# A minibinder against a YybH family protein

A loop-borne tryptophan, with its broad indole ring, is the most distinctive residue of the site considered here, on a YybH family protein from Micrococcaceae. The target sequence may represent one domain of that protein.

Target: MDSFLNDGPGLVLGAYSATVDGKNLTDYTGLYAPDVHVYDAWGKFEYVGAEAWQAMAADWYGSLGTETVRLDFADVRVLAGEKVAMISTAATSTAFSADRGKLRSLTNRMTMGLELRGSRWLIVHEHSSLPIDMETGQGVFRS

Starting minibinder, 72 residues: SEERERMYRVVQLARELAAERGEEPLIFKLNPEDDGSFRLYIYFEDGVNVVRIADDHTEEEAREIVERVVSQ

Backbone model:
Amino acid sequence: MDSFLNDGPGLVLGAYSATVDGKNLTDYTGLYAPDVHVYDAWGKFEYVGAEAWQAMAADWYGSLGTETVRLDFADVRVLAGEKVAMISTAATSTAFSADRGKLRSLTNRMTMGLELRGSRWLIVHEHSSLPIDMETGQGVFRS
Amino acid sequence: SEERERMYRVVQLARELAAERGEEPLIFKLNPEDDGSFRLYIYFEDGVNVVRIADDHTEEEAREIVERVVSQ
């Protein structure tokens, strides 16, 4: 068993999944450093600072209406030092109706840079991406 | 805010139309603009459709724009 998954920076993934599942905006943004930098896979080139990223999450949760999203992490790799860490994973987002029926699912690559600030590991950089199909120029989804 | 609620109504409309037409989009992504307009990106496995709603569009105009984009 990889001990990094069960303590320190690895615990952030469990919290990430739980806060998304619950649509807990405050708890979700609490995972991030105030000065976080995000390269999201969708739309904007970047988000600078927790305030900008929180606005994105609020719009995300608001736009879901009665739908919910479960986030599952696979192929998790953790490289951790004393005060900094990197986590990479394949993240699968699954949307559910109010009746708990599965609606859609997609998988993208995710990498996080984390820093220990005081007693808390915070996300200081998050990068989500899809590979580009060389023939079409479009993102490649892994279902 | 009122601006945010308007954006959310457009997303809800897009979801309803996609479901009504048997479409299975992967992601709906909102991007607000500084001028009060916004873009809604609707990602499918084989492409992306973009809805742009201006600040001065009426509900009917927004509906028409969404209707043109969701299934086409």

Every structure and binding outcome below comes from computation, with no experimental measurement behind it. The starting design has no reliably predicted position on the target. Each step makes one or more replacements in the running best and is compared with it.

## Step 1: Y8Q/P32Y

With Y8Q in the binder's first helix and P32Y in its first strand, predicted affinity decreases. One aromatic ring is removed and another added elsewhere, but neither version docks convincingly, so contacts cannot explain the difference. The starting design remains the running best.

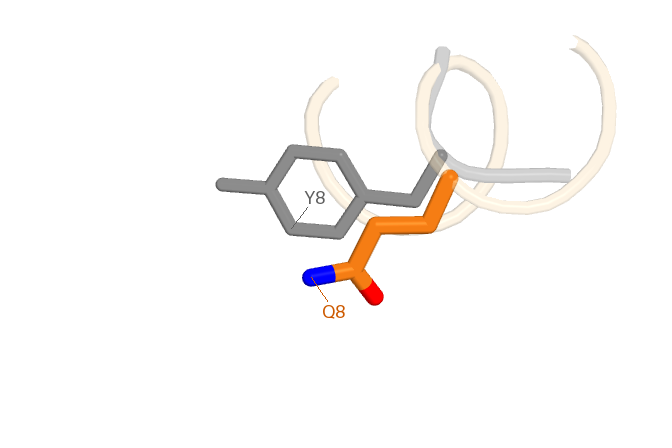
Y8Q, with the old binder laid onto the new pose and no target residue near enough to draw; in the close-ups, old side chains are gray, new ones orange and target residues blue. Throughout, dashed lines are the polar contacts of just the one model drawn; the text goes by what most predictions agree on, which may be fewer bonds.

## Step 2: Y43R/F44I

The Y43R/F44I variant, altered in the second strand, is predicted to bind more weakly. Two neighbouring aromatics give way to a cation and a branched aliphatic group. The placement is still uncertain, leaving no dependable contacts to interpret, and the pair is dropped.

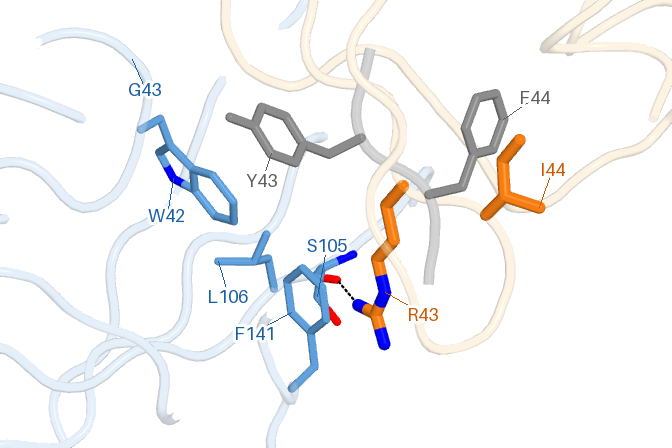
Y43R/F44I with target Trp42, Gly43, Ser105, Leu106 and Phe141.

## Step 3: P25M/K29M

When P25M and K29M put methionines in a loop and the adjoining first strand, the modelled interface deteriorates. The binder gives up a rigid proline and a positive charge without finding a definite position. The cause is unresolved, and neither replacement is kept.

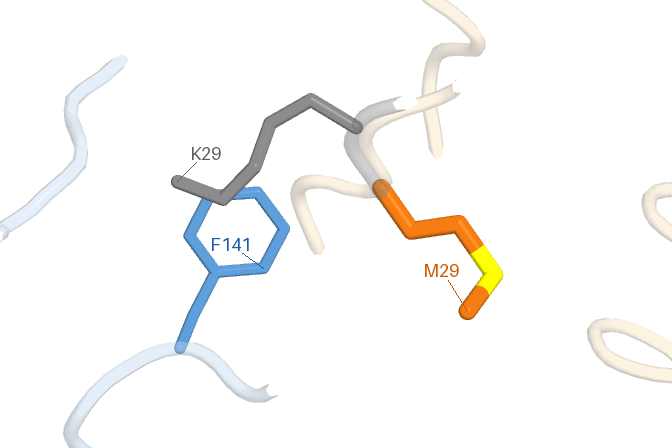
K29M with target Phe141, the old binder laid onto the new pose.

## Step 4: I27L/S37T

I27L in the first strand and S37T in the second give a design predicted to bind far more tightly. A well-defined complex appears, in which binder Leu27 rests against target Trp42 and Leu106, while binder Thr37 makes no consistent contact with the target.

Leucine branches farther from the backbone than isoleucine and may fit this hydrophobic patch better. Threonine favors strands, however, and could help indirectly, so credit stays with the pair. This becomes the running best.

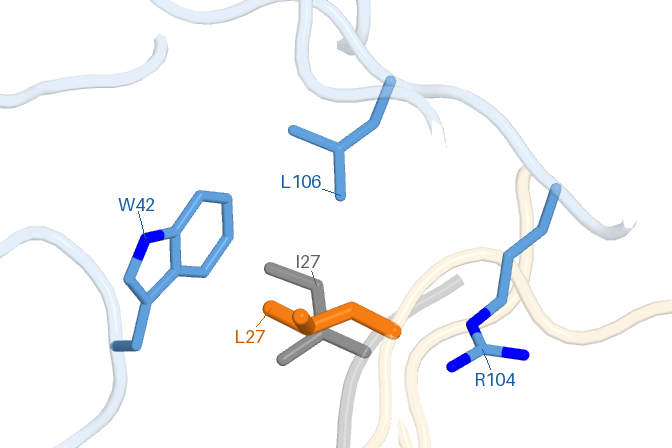
I27L with target Trp42, Arg104 and Leu106.

## Step 5: M7R

Predicted affinity decreases sharply with M7R in the first helix. Binder Met7 has no persistent target partner, yet with arginine in its place the whole docking arrangement becomes uncertain. No lost contact at this position accounts for that, and methionine stays.

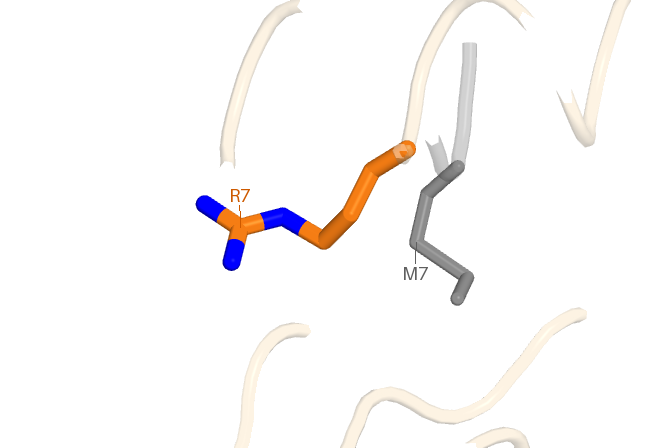
M7R, with no target residue close enough to be drawn.

## Step 6: F28S/K29R

F28S/K29R, in the first strand, is expected to be a weaker binder. Binder Phe28 lies against target Arg104, a contact the small serine does not maintain. At binder position 29, arginine preserves lysine's salt bridge to target Asp40 and its contact with Trp42, but loses Met56.

Binder Arg15 also loses its hydrogen bond to target Leu64 and its packing against Leu64 and Glu67. Either replacement could be responsible, and both are discarded.

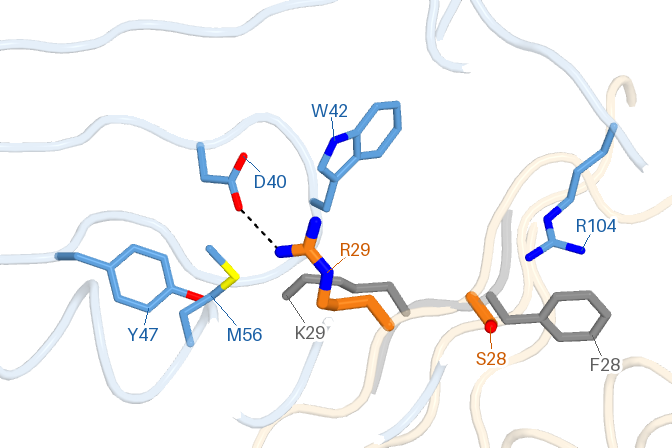
F28S/K29R with target Asp40, Trp42, Tyr47, Met56 and Arg104.

## Step 7: V11L/Y43I

The modelled interface deteriorates severely with V11L in the first helix and Y43I in the second strand. In the running best, binder Val11 meets target Ser63 and binder Tyr43 meets target Trp42; the variant has no trustworthy placement. A larger leucine might crowd the target helix, or isoleucine might be a poor substitute for a flat ring beside the indole. The two possibilities cannot be separated, and the pair is rejected.

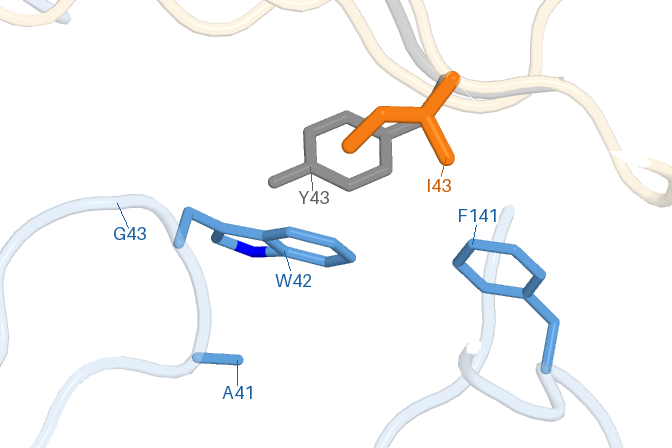
Y43I with target Ala41, Trp42, Gly43 and Phe141.

## Step 8: F28I

With F28I alone, the design is predicted to bind much more weakly. Isoleucine, like serine earlier, fails to hold target Arg104. Binder Arg15 lets go of target Leu64 and binder Leu26 of target Leu106, although binder Tyr8 gains a hydrogen bond to the backbone of target Ala58.

Hydrophobicity alone thus seems insufficient. A phenyl ring offers a broad, electron-rich face that suits an arginine side chain, and Phe28 is retained.

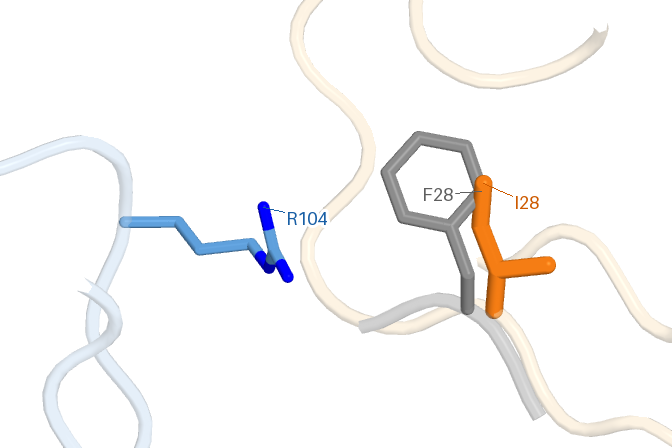
F28I with target Arg104.

## Step 9: R15K

Predicted affinity increases with R15K in the first helix. Lysine keeps arginine's hydrogen bond to the backbone of target Ser63, along with the packing and salt bridge at Glu67, but gives up the contacts with Leu64. Binder Gln12 gains its own hydrogen bond to the Ser63 backbone.

Both cations sit near the positive charge of target Arg104, so that potential repulsion persists. The slimmer lysine may simply fit this polar corner more easily. It joins the running best.

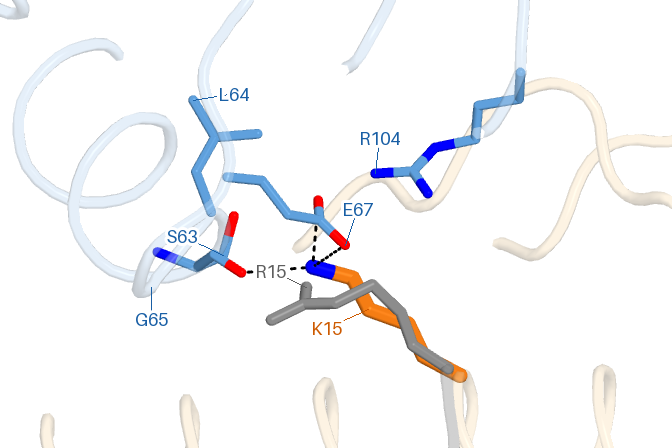
R15K with target Ser63, Leu64, Gly65, Glu67 and Arg104.

## Step 10: F28H

F28H is expected to make a far weaker binder. Histidine leaves target Arg104 for Ser63, which it touches and hydrogen bonds. Binder Lys15 loses its own bond to Ser63 and its packing against Glu67, and binder Leu26 parts from target Leu106. A salt bridge gained between binder Lys29 and target Asp40 does not appear to compensate.

A smaller, polar ring apparently cannot do the work of the phenyl group either, so phenylalanine stays.

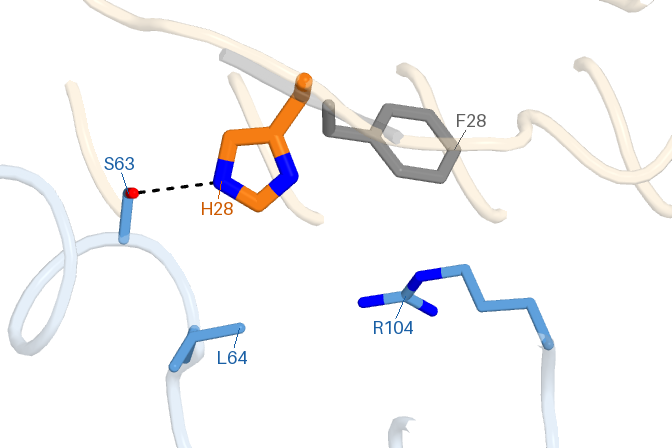
F28H with target Ser63, Leu64 and Arg104.

## Step 11: Y8R/P25Q

Combining Y8R in the first helix with P25Q in the loop causes a large decrease in predicted affinity. Binder Tyr8 hydrogen bonds to target Asp59 and covers Asp59, Gly62 and Ser63, whereas binder Pro25 only grazes target Arg104. After the change, the complex is no longer well defined.

Arginine could in principle pair with the aspartate, but may cover the helix less well than a rigid ring. Losing proline's backbone restraint may also matter. Neither replacement is carried forward.

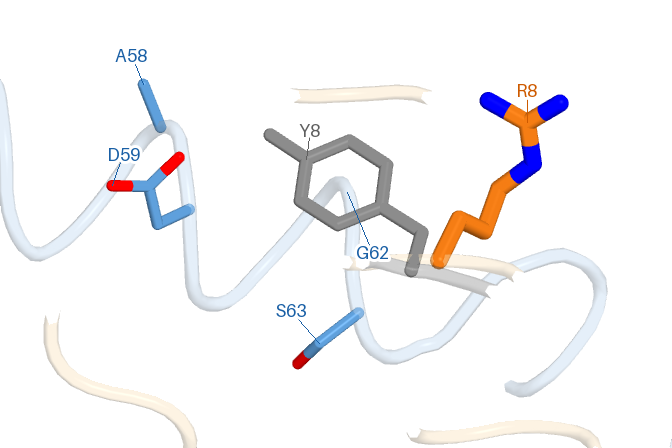
Y8R with target Ala58, Asp59, Gly62 and Ser63, the variant laid onto the earlier design's pose.

## Step 12: Y43F

Y43F leaves predicted affinity essentially unchanged. Without the hydroxyl, the binder's ring loses a hydrogen bond to the backbone of target Gly43, but stays against Trp42 and now meets Phe141. Elsewhere, binder Leu26 loses target Leu106, and binder Lys29 loses a hydrogen bond to target Tyr47.

The ring therefore seems to matter more than its hydroxyl. With no clear gain, the running best keeps tyrosine.

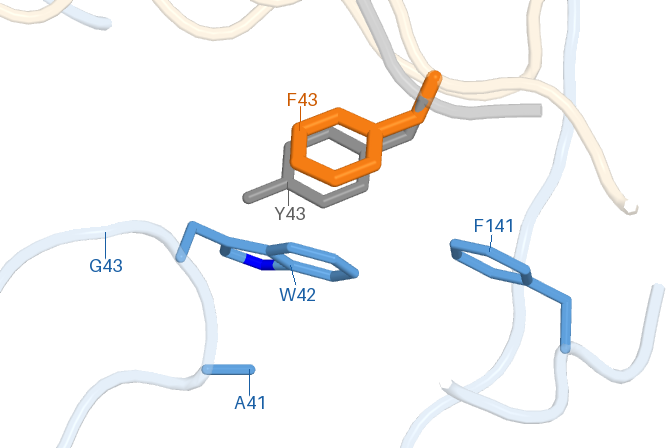
Y43F with target Ala41, Trp42, Gly43 and Phe141.

## Step 13: L27N/Y43F

Pairing L27N with Y43F yields a design predicted to bind more weakly. Binder Asn27 still touches target Trp42 and Leu106, and the other contact changes repeat those of Y43F alone.

Since Y43F by itself is neutral, asparagine is the likely cause. Its amide probably sheds water without gaining a polar partner on this hydrophobic patch: touching the same residues need not mean interacting equally well. The pair is set aside.

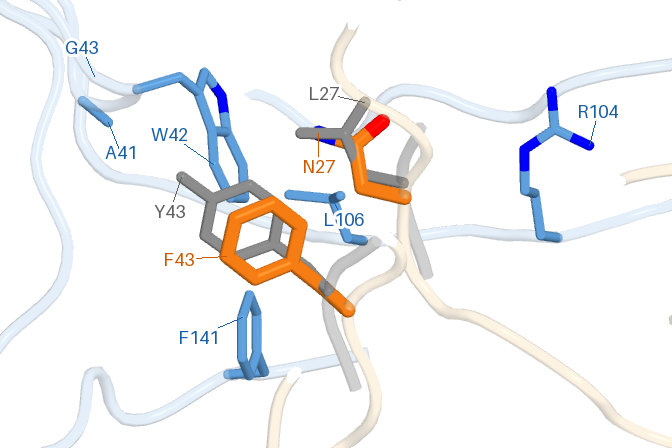
L27N/Y43F with target Ala41, Trp42, Gly43, Arg104, Leu106 and Phe141.

## Step 14: L30S/E45W

Under L30S in the first strand and E45W in a loop, the modelled interface deteriorates greatly. Both original residues are peripheral, with binder Leu30 brushing target Asp59 and Ser63, and binder Glu45 brushing target Gly139 and Phe141. The variant nevertheless cannot be placed with confidence.

Such light contacts explain little. Leucine may support the binder's own fold, or tryptophan may be too bulky. Both replacements are dropped.

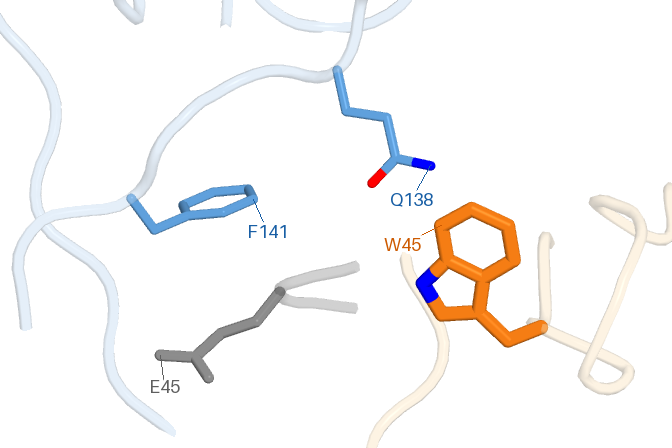
E45W with target Gln138 and Phe141, the variant laid onto the earlier design's pose.

## Step 15: L26Q/E45A

Predicted affinity decreases with L26Q in the first strand and E45A in the loop. Binder Leu26 spans target Leu106 and Phe141, whereas glutamine keeps only Phe141. Binder Ala45 just skims Phe141, which binder Tyr43 now also contacts, and binder Lys29 loses its hydrogen bond to target Tyr47.

A polar amide plausibly suits this hydrophobic surface less well. Yet the Leu106 and Tyr47 contacts also vanish with the neutral Y43F, and E45A may contribute, so the explanation is tentative. The running best is unchanged.

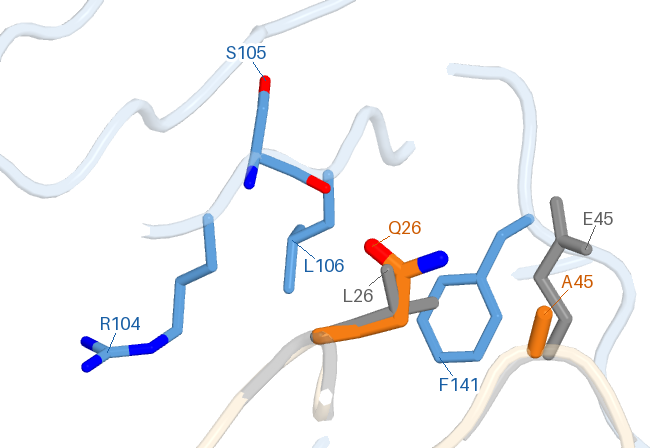
L26Q/E45A with target Arg104, Ser105, Leu106 and Phe141.

## Step 16: K15N

The K15N variant is predicted to bind far more weakly. Binder Lys15 links the backbone of target Ser63 with the side chain of Glu67; with asparagine, the docking becomes unreliable. Removing the charge near target Arg104 brings no net benefit. Arginine and lysine both support a defined complex, which suggests that this position needs length, positive charge or both. Lysine is kept.

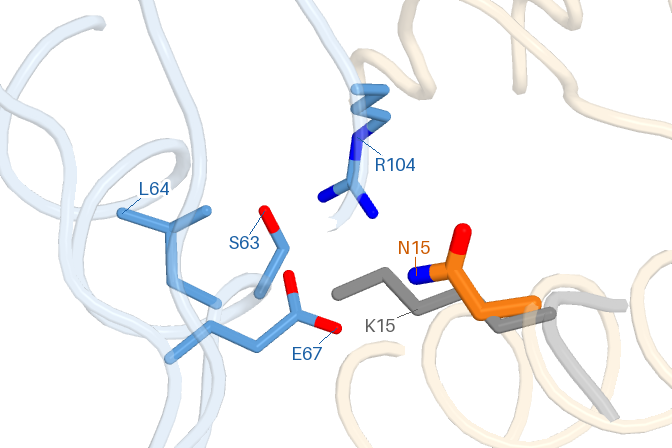
K15N with target Ser63, Leu64, Glu67 and Arg104.

## Step 17: M7R/Y8W

With M7R and Y8W side by side in the first helix, the modelled interface improves. Binder Arg7 forms a salt bridge to target Asp59, where methionine had no lasting partner. Binder Trp8 preserves tyrosine's hydrogen bond to Asp59 and its coverage of Asp59, Gly62 and Ser63. Binder Lys29 gains a salt bridge to target Asp40, while binder Arg4 loses its packing against Asp59.

The broad indole may sit well over glycine, which leaves the helix surface open. M7R alone was strongly unfavorable in step 5, before Lys15 and Trp8 were present, so its effect may depend on its surroundings, or tryptophan may outweigh its cost. The pair enters the running best together.

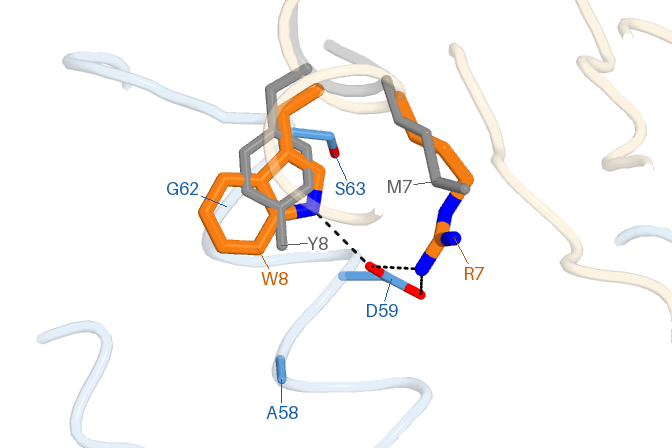
M7R/Y8W with target Ala58, Asp59, Gly62 and Ser63.

## The final design

The best design overall carries M7R/Y8W/R15K/I27L/S37T. It has a confidently modelled interface and is predicted to bind far more tightly than the starting design.

Final sequence: SEERERRWRVVQLAKELAAERGEEPLLFKLNPEDDGTFRLYIYFEDGVNVVRIADDHTEEEAREIVERVVSQ

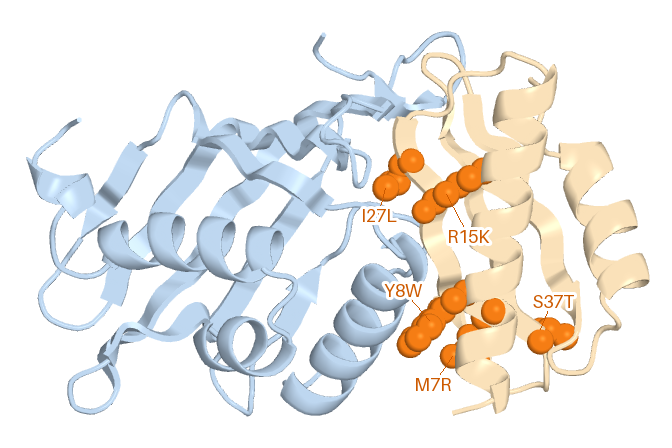
The whole final complex, with the target pale blue, the binder pale orange and side chains that differ from the start shown as orange spheres.

## What this target wants from a binder

Against the hydrophobic patch of target Trp42, Leu106 and Phe141, the predictions favor nonpolar strand residues: leucine at binder position 27, probably leucine at 26, and tyrosine or phenylalanine at 43. Beside them, they favor binder Phe28 against target Arg104. Binder Lys29 pairs with target Asp40, hydrogen bonds to Tyr47 and the Trp42 backbone, and lies along Trp42 and Met56. Binder Asn31 and Tyr41 add contacts to the same target loop, though neither is varied here.

Along the target helix, the predictions favor a large, hydrogen-bonding aromatic at binder position 8, over Asp59, Gly62 and Ser63. In the final model, binder Arg4 and Arg7 pair with Asp59, while binder Val11 and Gln12 meet Ser63. At binder position 15, lysine is preferred to arginine for reaching target Ser63 and Glu67.

The predictions disfavor a polar residue at binder position 27, a short neutral one at 15, and serine, isoleucine or histidine at 28. They also counsel caution with positions that hardly contact the target, since changes there can unsettle the entire modelled complex. Arg7, in particular, is supported only in the company of Trp8 and Lys15.